Designing a minibinder against a lumazine-binding protein

The target is a lumazine-binding protein from Sphingobacterium, possibly a single domain of it.

Target sequence: MILNTYLEAVTVGSIDLNKFLFADDFQYSNVNNNDRAGKKEYIKFLKANKGNKYDCRSSYEILSQDGKVCVAKATMAFDNFTRVDYITLNQGKDGWKVSKVETTYP

Starting binder, 94 residues: LSGREIEIIIRREGDLYVVRMDGQEQTASLKELQHYLIGQLMFEAPAEEIKTLAKALAKEVDALTEKEGEPEVYFPPERVKELLREAKREVARQ

Co-folded model of the target and the binder:
């Protein structure tokens, strides 16, 4: 499942599939601090995080799936705070790929 | 280079840190502070340098908290940059 692979890449630092995971036009944003990045920058961050295992409980739920677009909410719950990623996936000719991640800390 | 001016305000509350930055407030253990700052500073430094920064911030807050009360410690942008430079040097020795 592509969403499980994404969560593993972020929380465990497993990066081997990152280049196949993201669409070429992928955009990352952090809603709280207005950081923004493209595919290359976000993959660089994930690679630099290799071995930094997040001690959190992670899960996801599909919010909508409508044709070639899927929106999911991934939750990374720590004891005292939570990170939420809103993930947009698009189905192209090469299969499903992550096209957008919007991170917030509620 | 983001050009971002980063200031951090931390107050200790029991065994936890209440951290304010970028108009947000979060409560975190020391370990959680590392993860939070890695996410919030992802384009400022690699994760190992940010973990070192988090420990330095917590150490300074702990020292000041030994006074009575729960002092709110302000780290202005210049102090955050200084601590990041120190963290970079420390990580480079490894």
């Amino acid at each position: 499942m592509i969403l499980n692979t994404y969560l593993e890449a972020v929380t465990v630092g497993s990066i081997d599939l990152n280049k196949f995971l993201f669409a070429d036009d992928f955009q990352y944003s952090n809603v709280n601090n207005n950081d923004r990045a493209g595919k290359k920058e976000y993959i660089k961050f994930l690679k630099a995080n290799k071995g930094n295992k997040y001690d959190c409980r992670s899960s996801y739920e599909i919010l909508s799936q409508d044709g070639k677009v899927c929106v999911a909410k991934a939750t990374m719950a720590f004891d005292n705070f939570t990170r939420v990623d809103y993930i947009t996936l698009n189905q192209g000719k090469d299969g499903w790929k992550v096209s957008k991640v919007e991170t917030t800390y509620p | 280079l983001s050009g971002r001016e980063i200031e951090i305000i931390i107050r200790r509350e029991g065994d936890l840190y209440v951290v304010r930055m970028d108009g947000q407030e979060q409560t975190a253990s020391l370990k959680e502070l590392q993860h939070y700052l890695i996410g919030q500073l992802m384009f400022e430094a690699p994760a190992e340098e940010i973990k070192t920064l988090a420990k330095a911030l917590a150490k300074e807050v702990d020292a000041l908290t030994e006074k009575e009360g729960e002092p709110e410690v302000y780290f202005p942008p210049e102090r955050v940059k200084e601590l990041l430079r120190e963290a970079k040097r420390e990580v480079a020795r490894q």

The target's site combines aromatic residues (Y28, Y42, F45, Y54, F78, F81, Y105) with polar loop residues such as N32, N33, D79 and N80. Every structure and binding outcome here is computed, with nothing measured. All swaps are in the binder, and each design is compared with the reference, the best so far, initially the starting binder.

Problem: What does I38V/E48T do?

Solution: Predicted binding is about the same. In the binder's first helix, I38 packs against target F45, while the shorter valine only grazes target N52 and Y54. Position 48, in the second helix, has no steady contact either way.

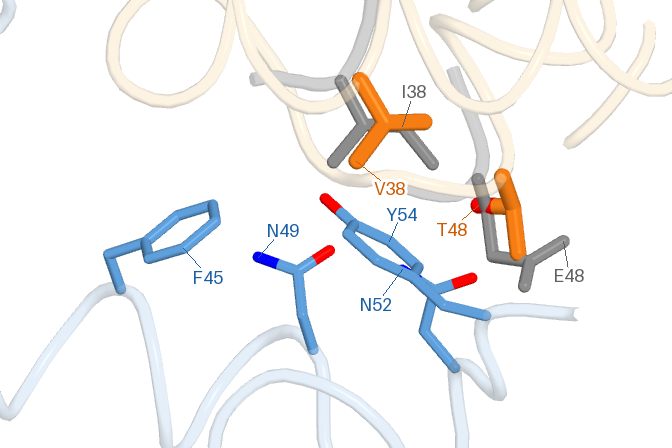
I38V/E48T near target F45, N52 and Y54, with old side chains gray, new ones orange and target residues blue. Only one of the repeated predictions is pictured each time, with dashes for its possible hydrogen bonds; a bond that most other predictions lack is treated as absent in the text.

Problem: How does L16I/G39N fare?

Solution: Computed binding holds level. On the second strand, isoleucine loosens leucine's packing against target N80, while N39 in the first helix adds a hydrogen bond to target R83. Gains and losses elsewhere may cancel.

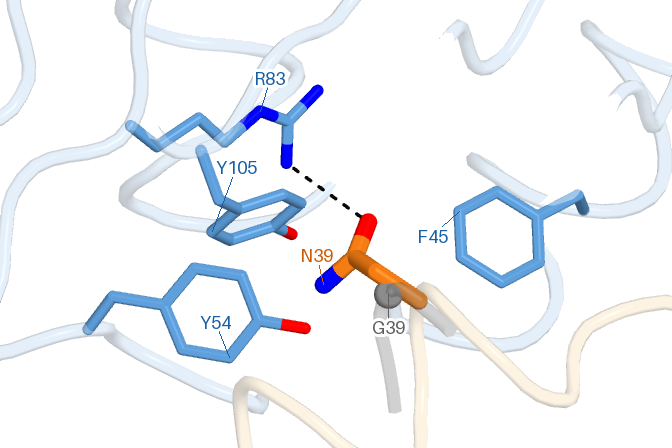
G39N with target F45, Y54, R83 and Y105.

Problem: What follows from Q40S, in the first helix?

Solution: Predicted affinity hardly moves. Serine gives up glutamine's hydrogen bond to target N30 and packing on Y105, but the backbone bond to target N33 survives. The long side chain appears dispensable.

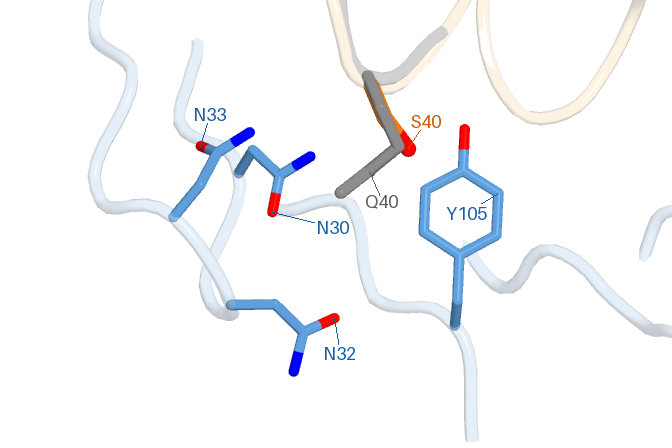
Q40S with target N30, N33 and Y105.

Problem: And L16E?

Solution: Predicted binding is weaker. Packing on target N80 becomes a hydrogen bond. Since isoleucine is tolerated with little contact, the cost may lie in bringing a charge near the loop carrying target D79.

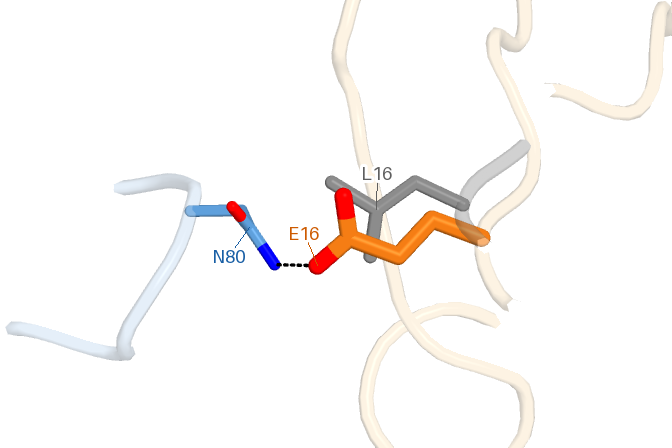
L16E beside target N80.

Problem: What happens with E32K, in the first helix?

Solution: Computed binding goes down sharply. Glutamate packs against target F78, N80 and F81 and hydrogen-bonds to the D79 and N80 backbone and the N80 side chain. Lysine might seem a better neighbour for acidic D79, but it cannot accept hydrogen bonds, and no reliable bound structure emerges.

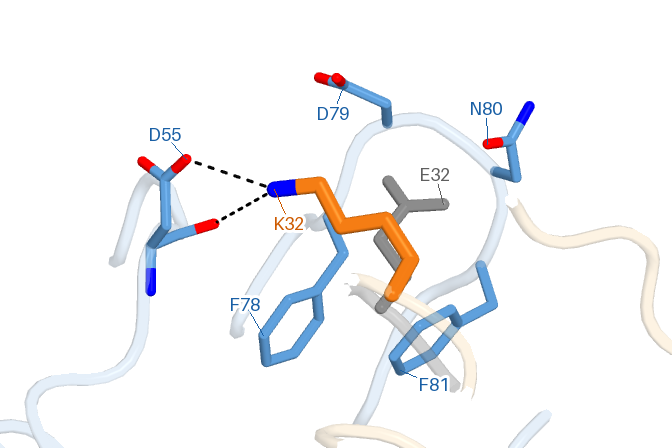
E32K with target F78, D79, N80 and F81.

Problem: Does H35E, one turn along, change anything?

Solution: Predicted affinity is essentially unchanged. Glutamate retains histidine's packing on target Y54 and F78 and adds a hydrogen bond to the D55 backbone. Placing a charge beside that aspartate may offset the gain.

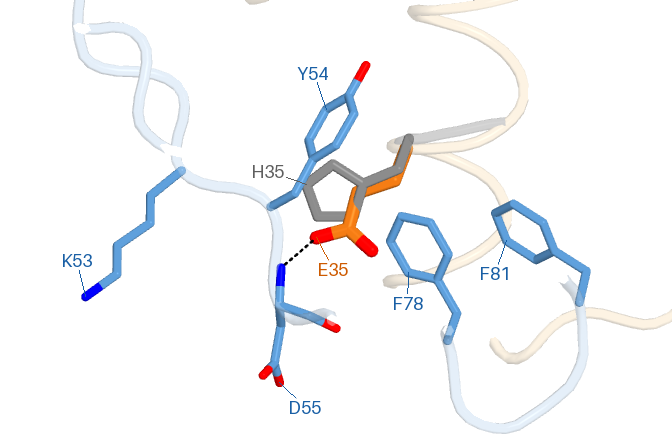
H35E with target Y54, D55 and F78.

Problem: How does E32Y/K51R compare?

Solution: It is far inferior by the score, and its placement is uncertain. K51, in the second helix, only brushes target N52 in the reference, so losing glutamate's hydrogen bonds is the likelier cause, though this design cannot separate the swaps.

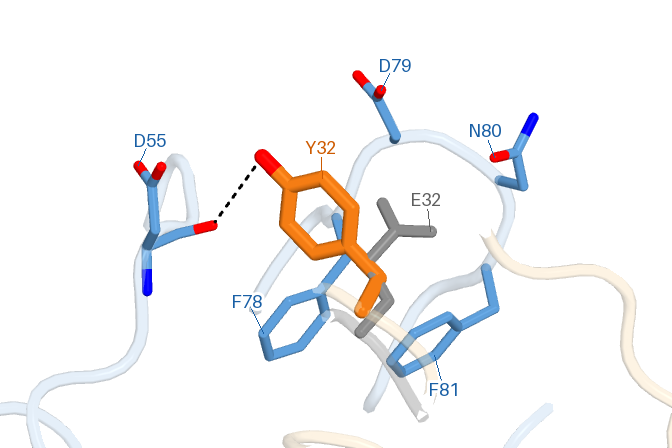
E32Y with target F78, D79, N80 and F81.

Problem: What about E32Q?

Solution: Predicted binding is much weaker, with no trustworthy arrangement of the complex. Glutamine has nearly glutamate's shape, so the target's D79–N80 loop seems to need the carboxylate itself, a strong acceptor for backbone NH groups.

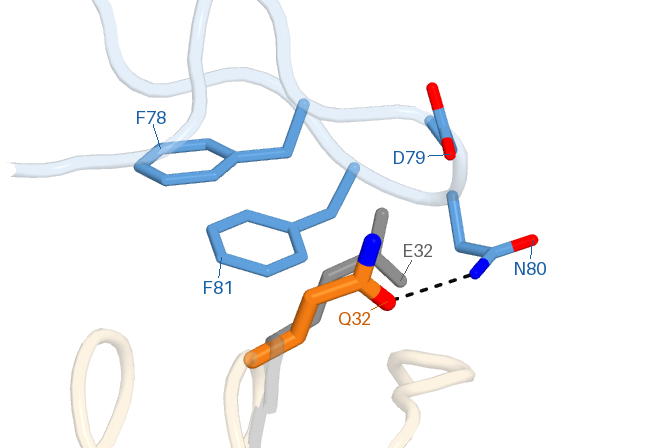
E32Q with target F78, D79, N80 and F81.

Problem: What does Q26K do on the third strand?

Solution: Computed binding stays put. Like glutamine, lysine hydrogen-bonds to the backbone of target Y105 and P106. It also packs on Y105, to no evident benefit.

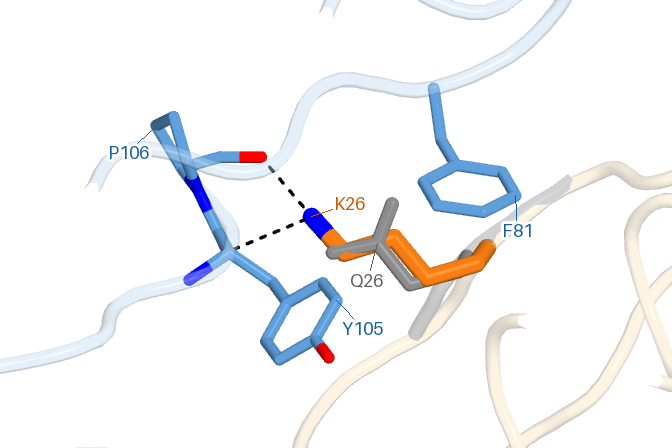
Q26K with target F81, Y105 and P106.

Problem: And Q24W, on the same strand?

Solution: The swap is predicted to diminish binding greatly. Glutamine packs against and hydrogen-bonds to target N32, whereas tryptophan yields no dependable complex. Its large ring may not fit beside this loop.

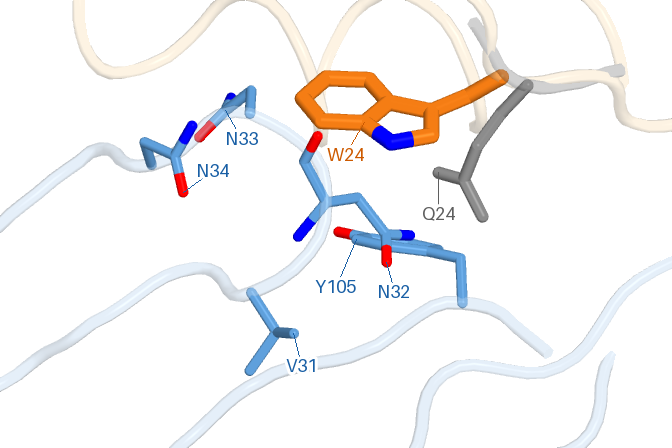
Q24W laid onto the earlier design's pose, with target N32, N33 and Y105.

Problem: How does Q24L fare?

Solution: Predicted affinity is similar to the reference's. Leucine still packs on target N32 without the hydrogen bond, though binder Q26 loses its bond to target Y105. Size therefore seems to matter more than polarity at position 24.

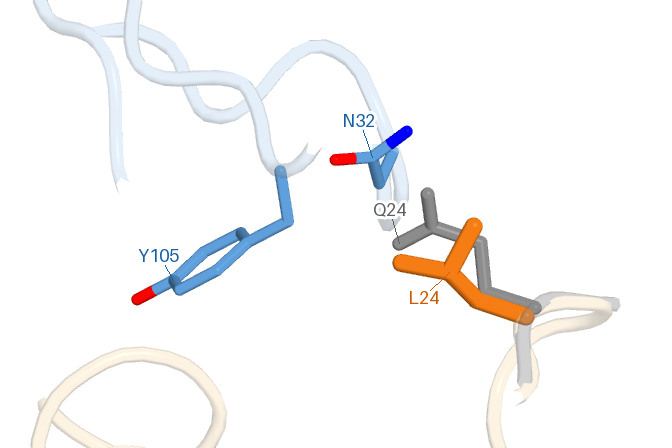
Q24L with target N32 and Y105.

Problem: What comes of E32H/E48L?

Solution: Predicted affinity is lower. Histidine packs on target F78, D79 and F81 and bonds to the D55 and D79 backbone, but glutamate's bonds to N80 vanish, as does binder L16's packing there. Position 48 still has no steady partner, so the histidine is probably responsible.

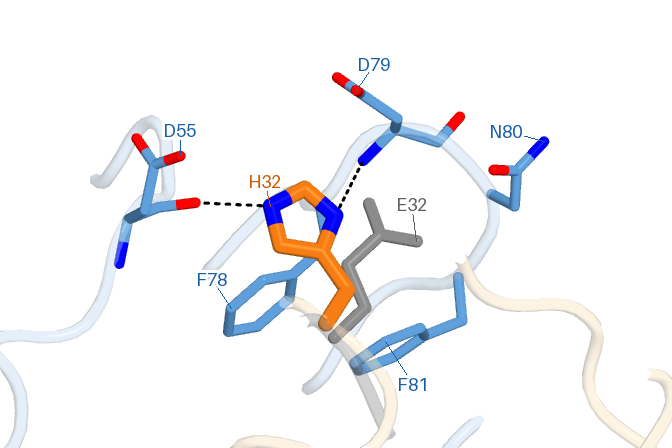
E32H with target D55, F78, D79, N80 and F81.

Problem: What does I38V do alone?

Solution: Computed binding shows no real change. Valine only skims target F45, N49 and Y54, suggesting that isoleucine's firmer packing on F45 contributes little.

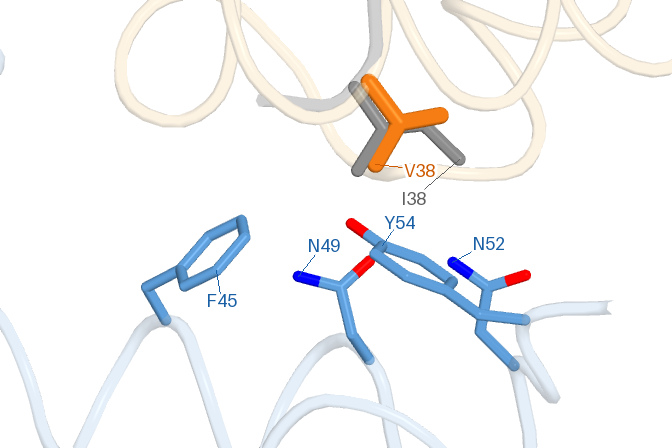
I38V with target F45, N49 and Y54.

Problem: What about A28S, on the third strand?

Solution: The design is inferior by the score. Alanine and serine both make only glancing contact with target N80, so the contacts do not explain the drop.

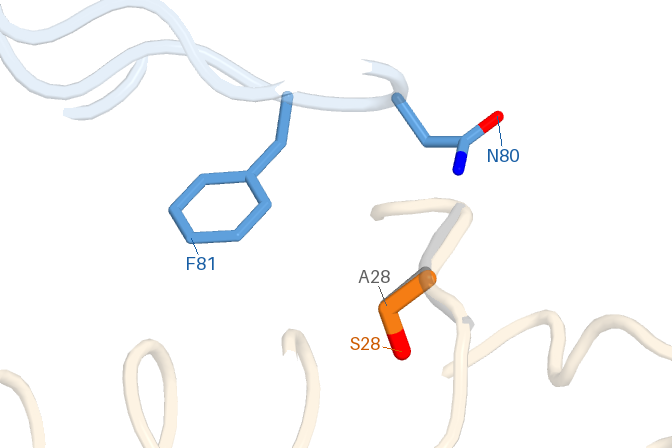
A28S with target N80 and F81.

Problem: How does M42K, in the first helix, compare?

Solution: Computed binding goes down. Methionine lies against target Y28, Y42 and F45. Lysine hydrogen-bonds to Y28 but loses Y42 and brings its positive charge near target R83. This aromatic patch probably prefers an uncharged, hydrophobic partner.

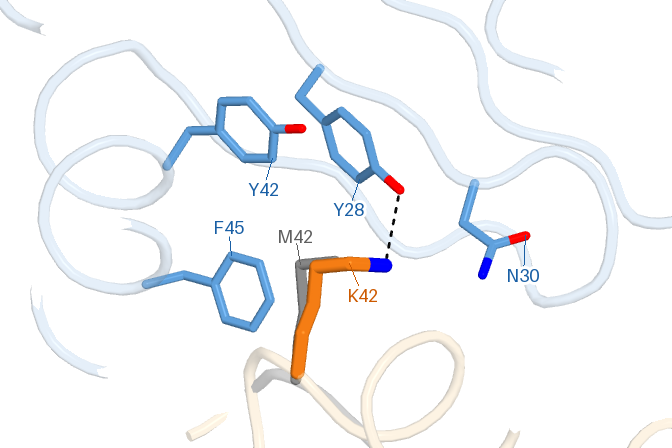
M42K with target Y28, Y42 and F45.

Problem: What follows from M21Y/Q26H?

Solution: Predicted binding is stronger, and this design becomes the reference. On the second strand, M21 has no steady contact, whereas tyrosine packs on and hydrogen-bonds to target N33. Binder R4 also gains a bond to that residue's backbone. Histidine keeps the bonds to the target's Y105 and P106 backbone and packs on Y105. Lysine does likewise without benefit, hinting at the tyrosine, but neither swap is tested alone.

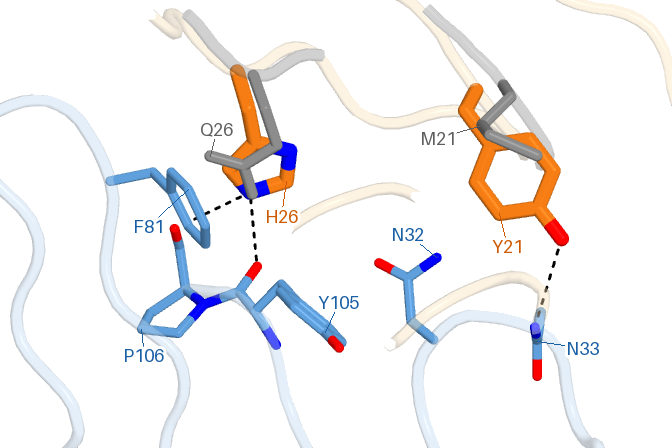
M21Y/Q26H with target N33, Y105 and P106.

Problem: What does H35Q do to this reference?

Solution: Predicted affinity is higher, and the swap is carried forward. Glutamine preserves the packing on target Y54 and F78 while adding hydrogen bonds to the K53 and D55 backbone. Unlike glutamate, tried on the earlier reference, its neutral amide both donates and accepts, which plausibly suits this exposed backbone.

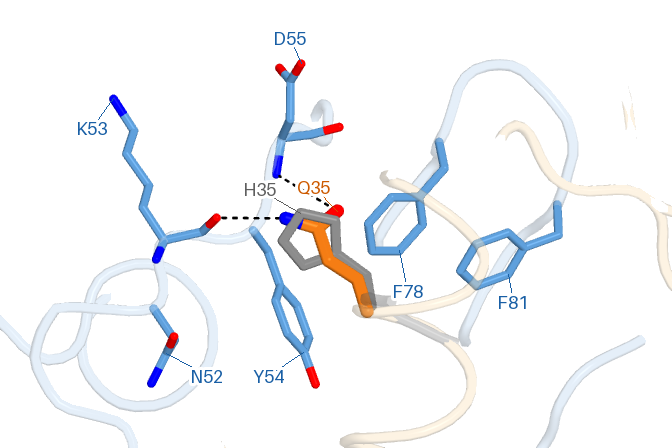
H35Q with target K53, Y54, D55 and F78.

Problem: And F43M, in the first helix?

Solution: The swap is predicted to boost binding and joins the reference. Phenylalanine packs on target Y28, D35 and A37, while methionine lies against D35, R36 and F45. A flexible chain may follow this surface better than a rigid ring.

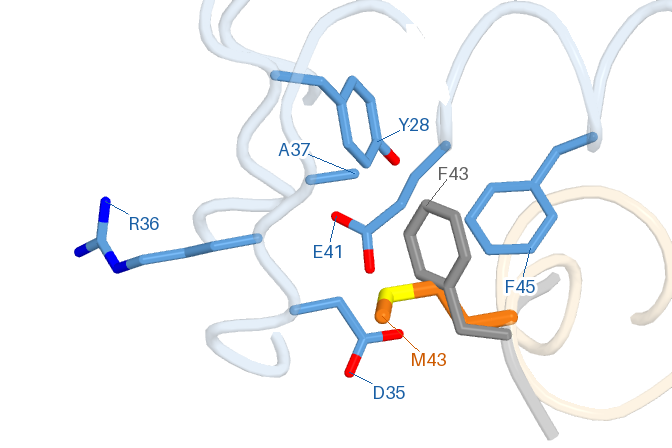
F43M with target Y28, D35, R36, A37 and F45.

Problem: What happens with P46M, in the loop between the binder's first two helices?

Solution: Predicted binding is weaker, so the proline stays. It lightly touches target A48 and N49, and methionine finds no steady partner. Binder M43 also loses target F45, and binder A47 loses target N52. Proline's rigidity may hold these neighbours in place.

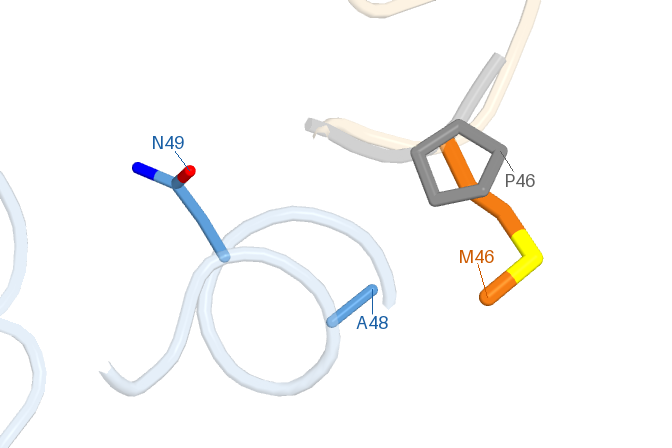
P46M with target A48 and N49.

The best design overall is M21Y/Q26H/H35Q/F43M, with a confidently modelled interface and predicted binding far stronger than the start's.

Final sequence: LSGREIEIIIRREGDLYVVRYDGQEHTASLKELQQYLIGQLMMEAPAEEIKTLAKALAKEVDALTEKEGEPEVYFPPERVKELLREAKREVARQ

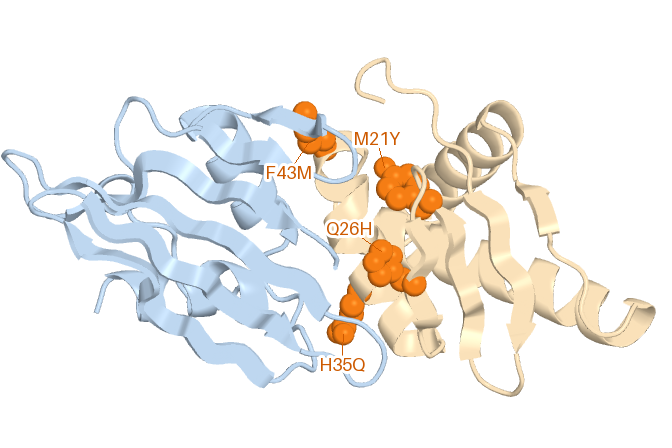
The final complex, with the target pale blue, the binder pale orange and side chains that differ from the start as orange spheres.

What does this target want from a binder? Above all, the predictions favor glutamate at binder position 32, bonded to the target's D79–N80 loop despite the nearby like charge. They favor a neutral amide at 35 for the target's K53 and D55 backbone, and flexible, hydrophobic methionines at 42 and 43 around target F45. On the strands, they favor tyrosine at 21 together with histidine at 26, engaging target N33 and Y105.

Binder positions 38 and 40 tolerate smaller side chains, and 24 accepts glutamine or leucine. The predictions argue against replacing binder E32 or P46, and against glutamate at 16, tryptophan at 24, serine at 28 and lysine at 42. A new hydrogen bond is not enough in itself, particularly when it brings a charge the neighbourhood does not suit.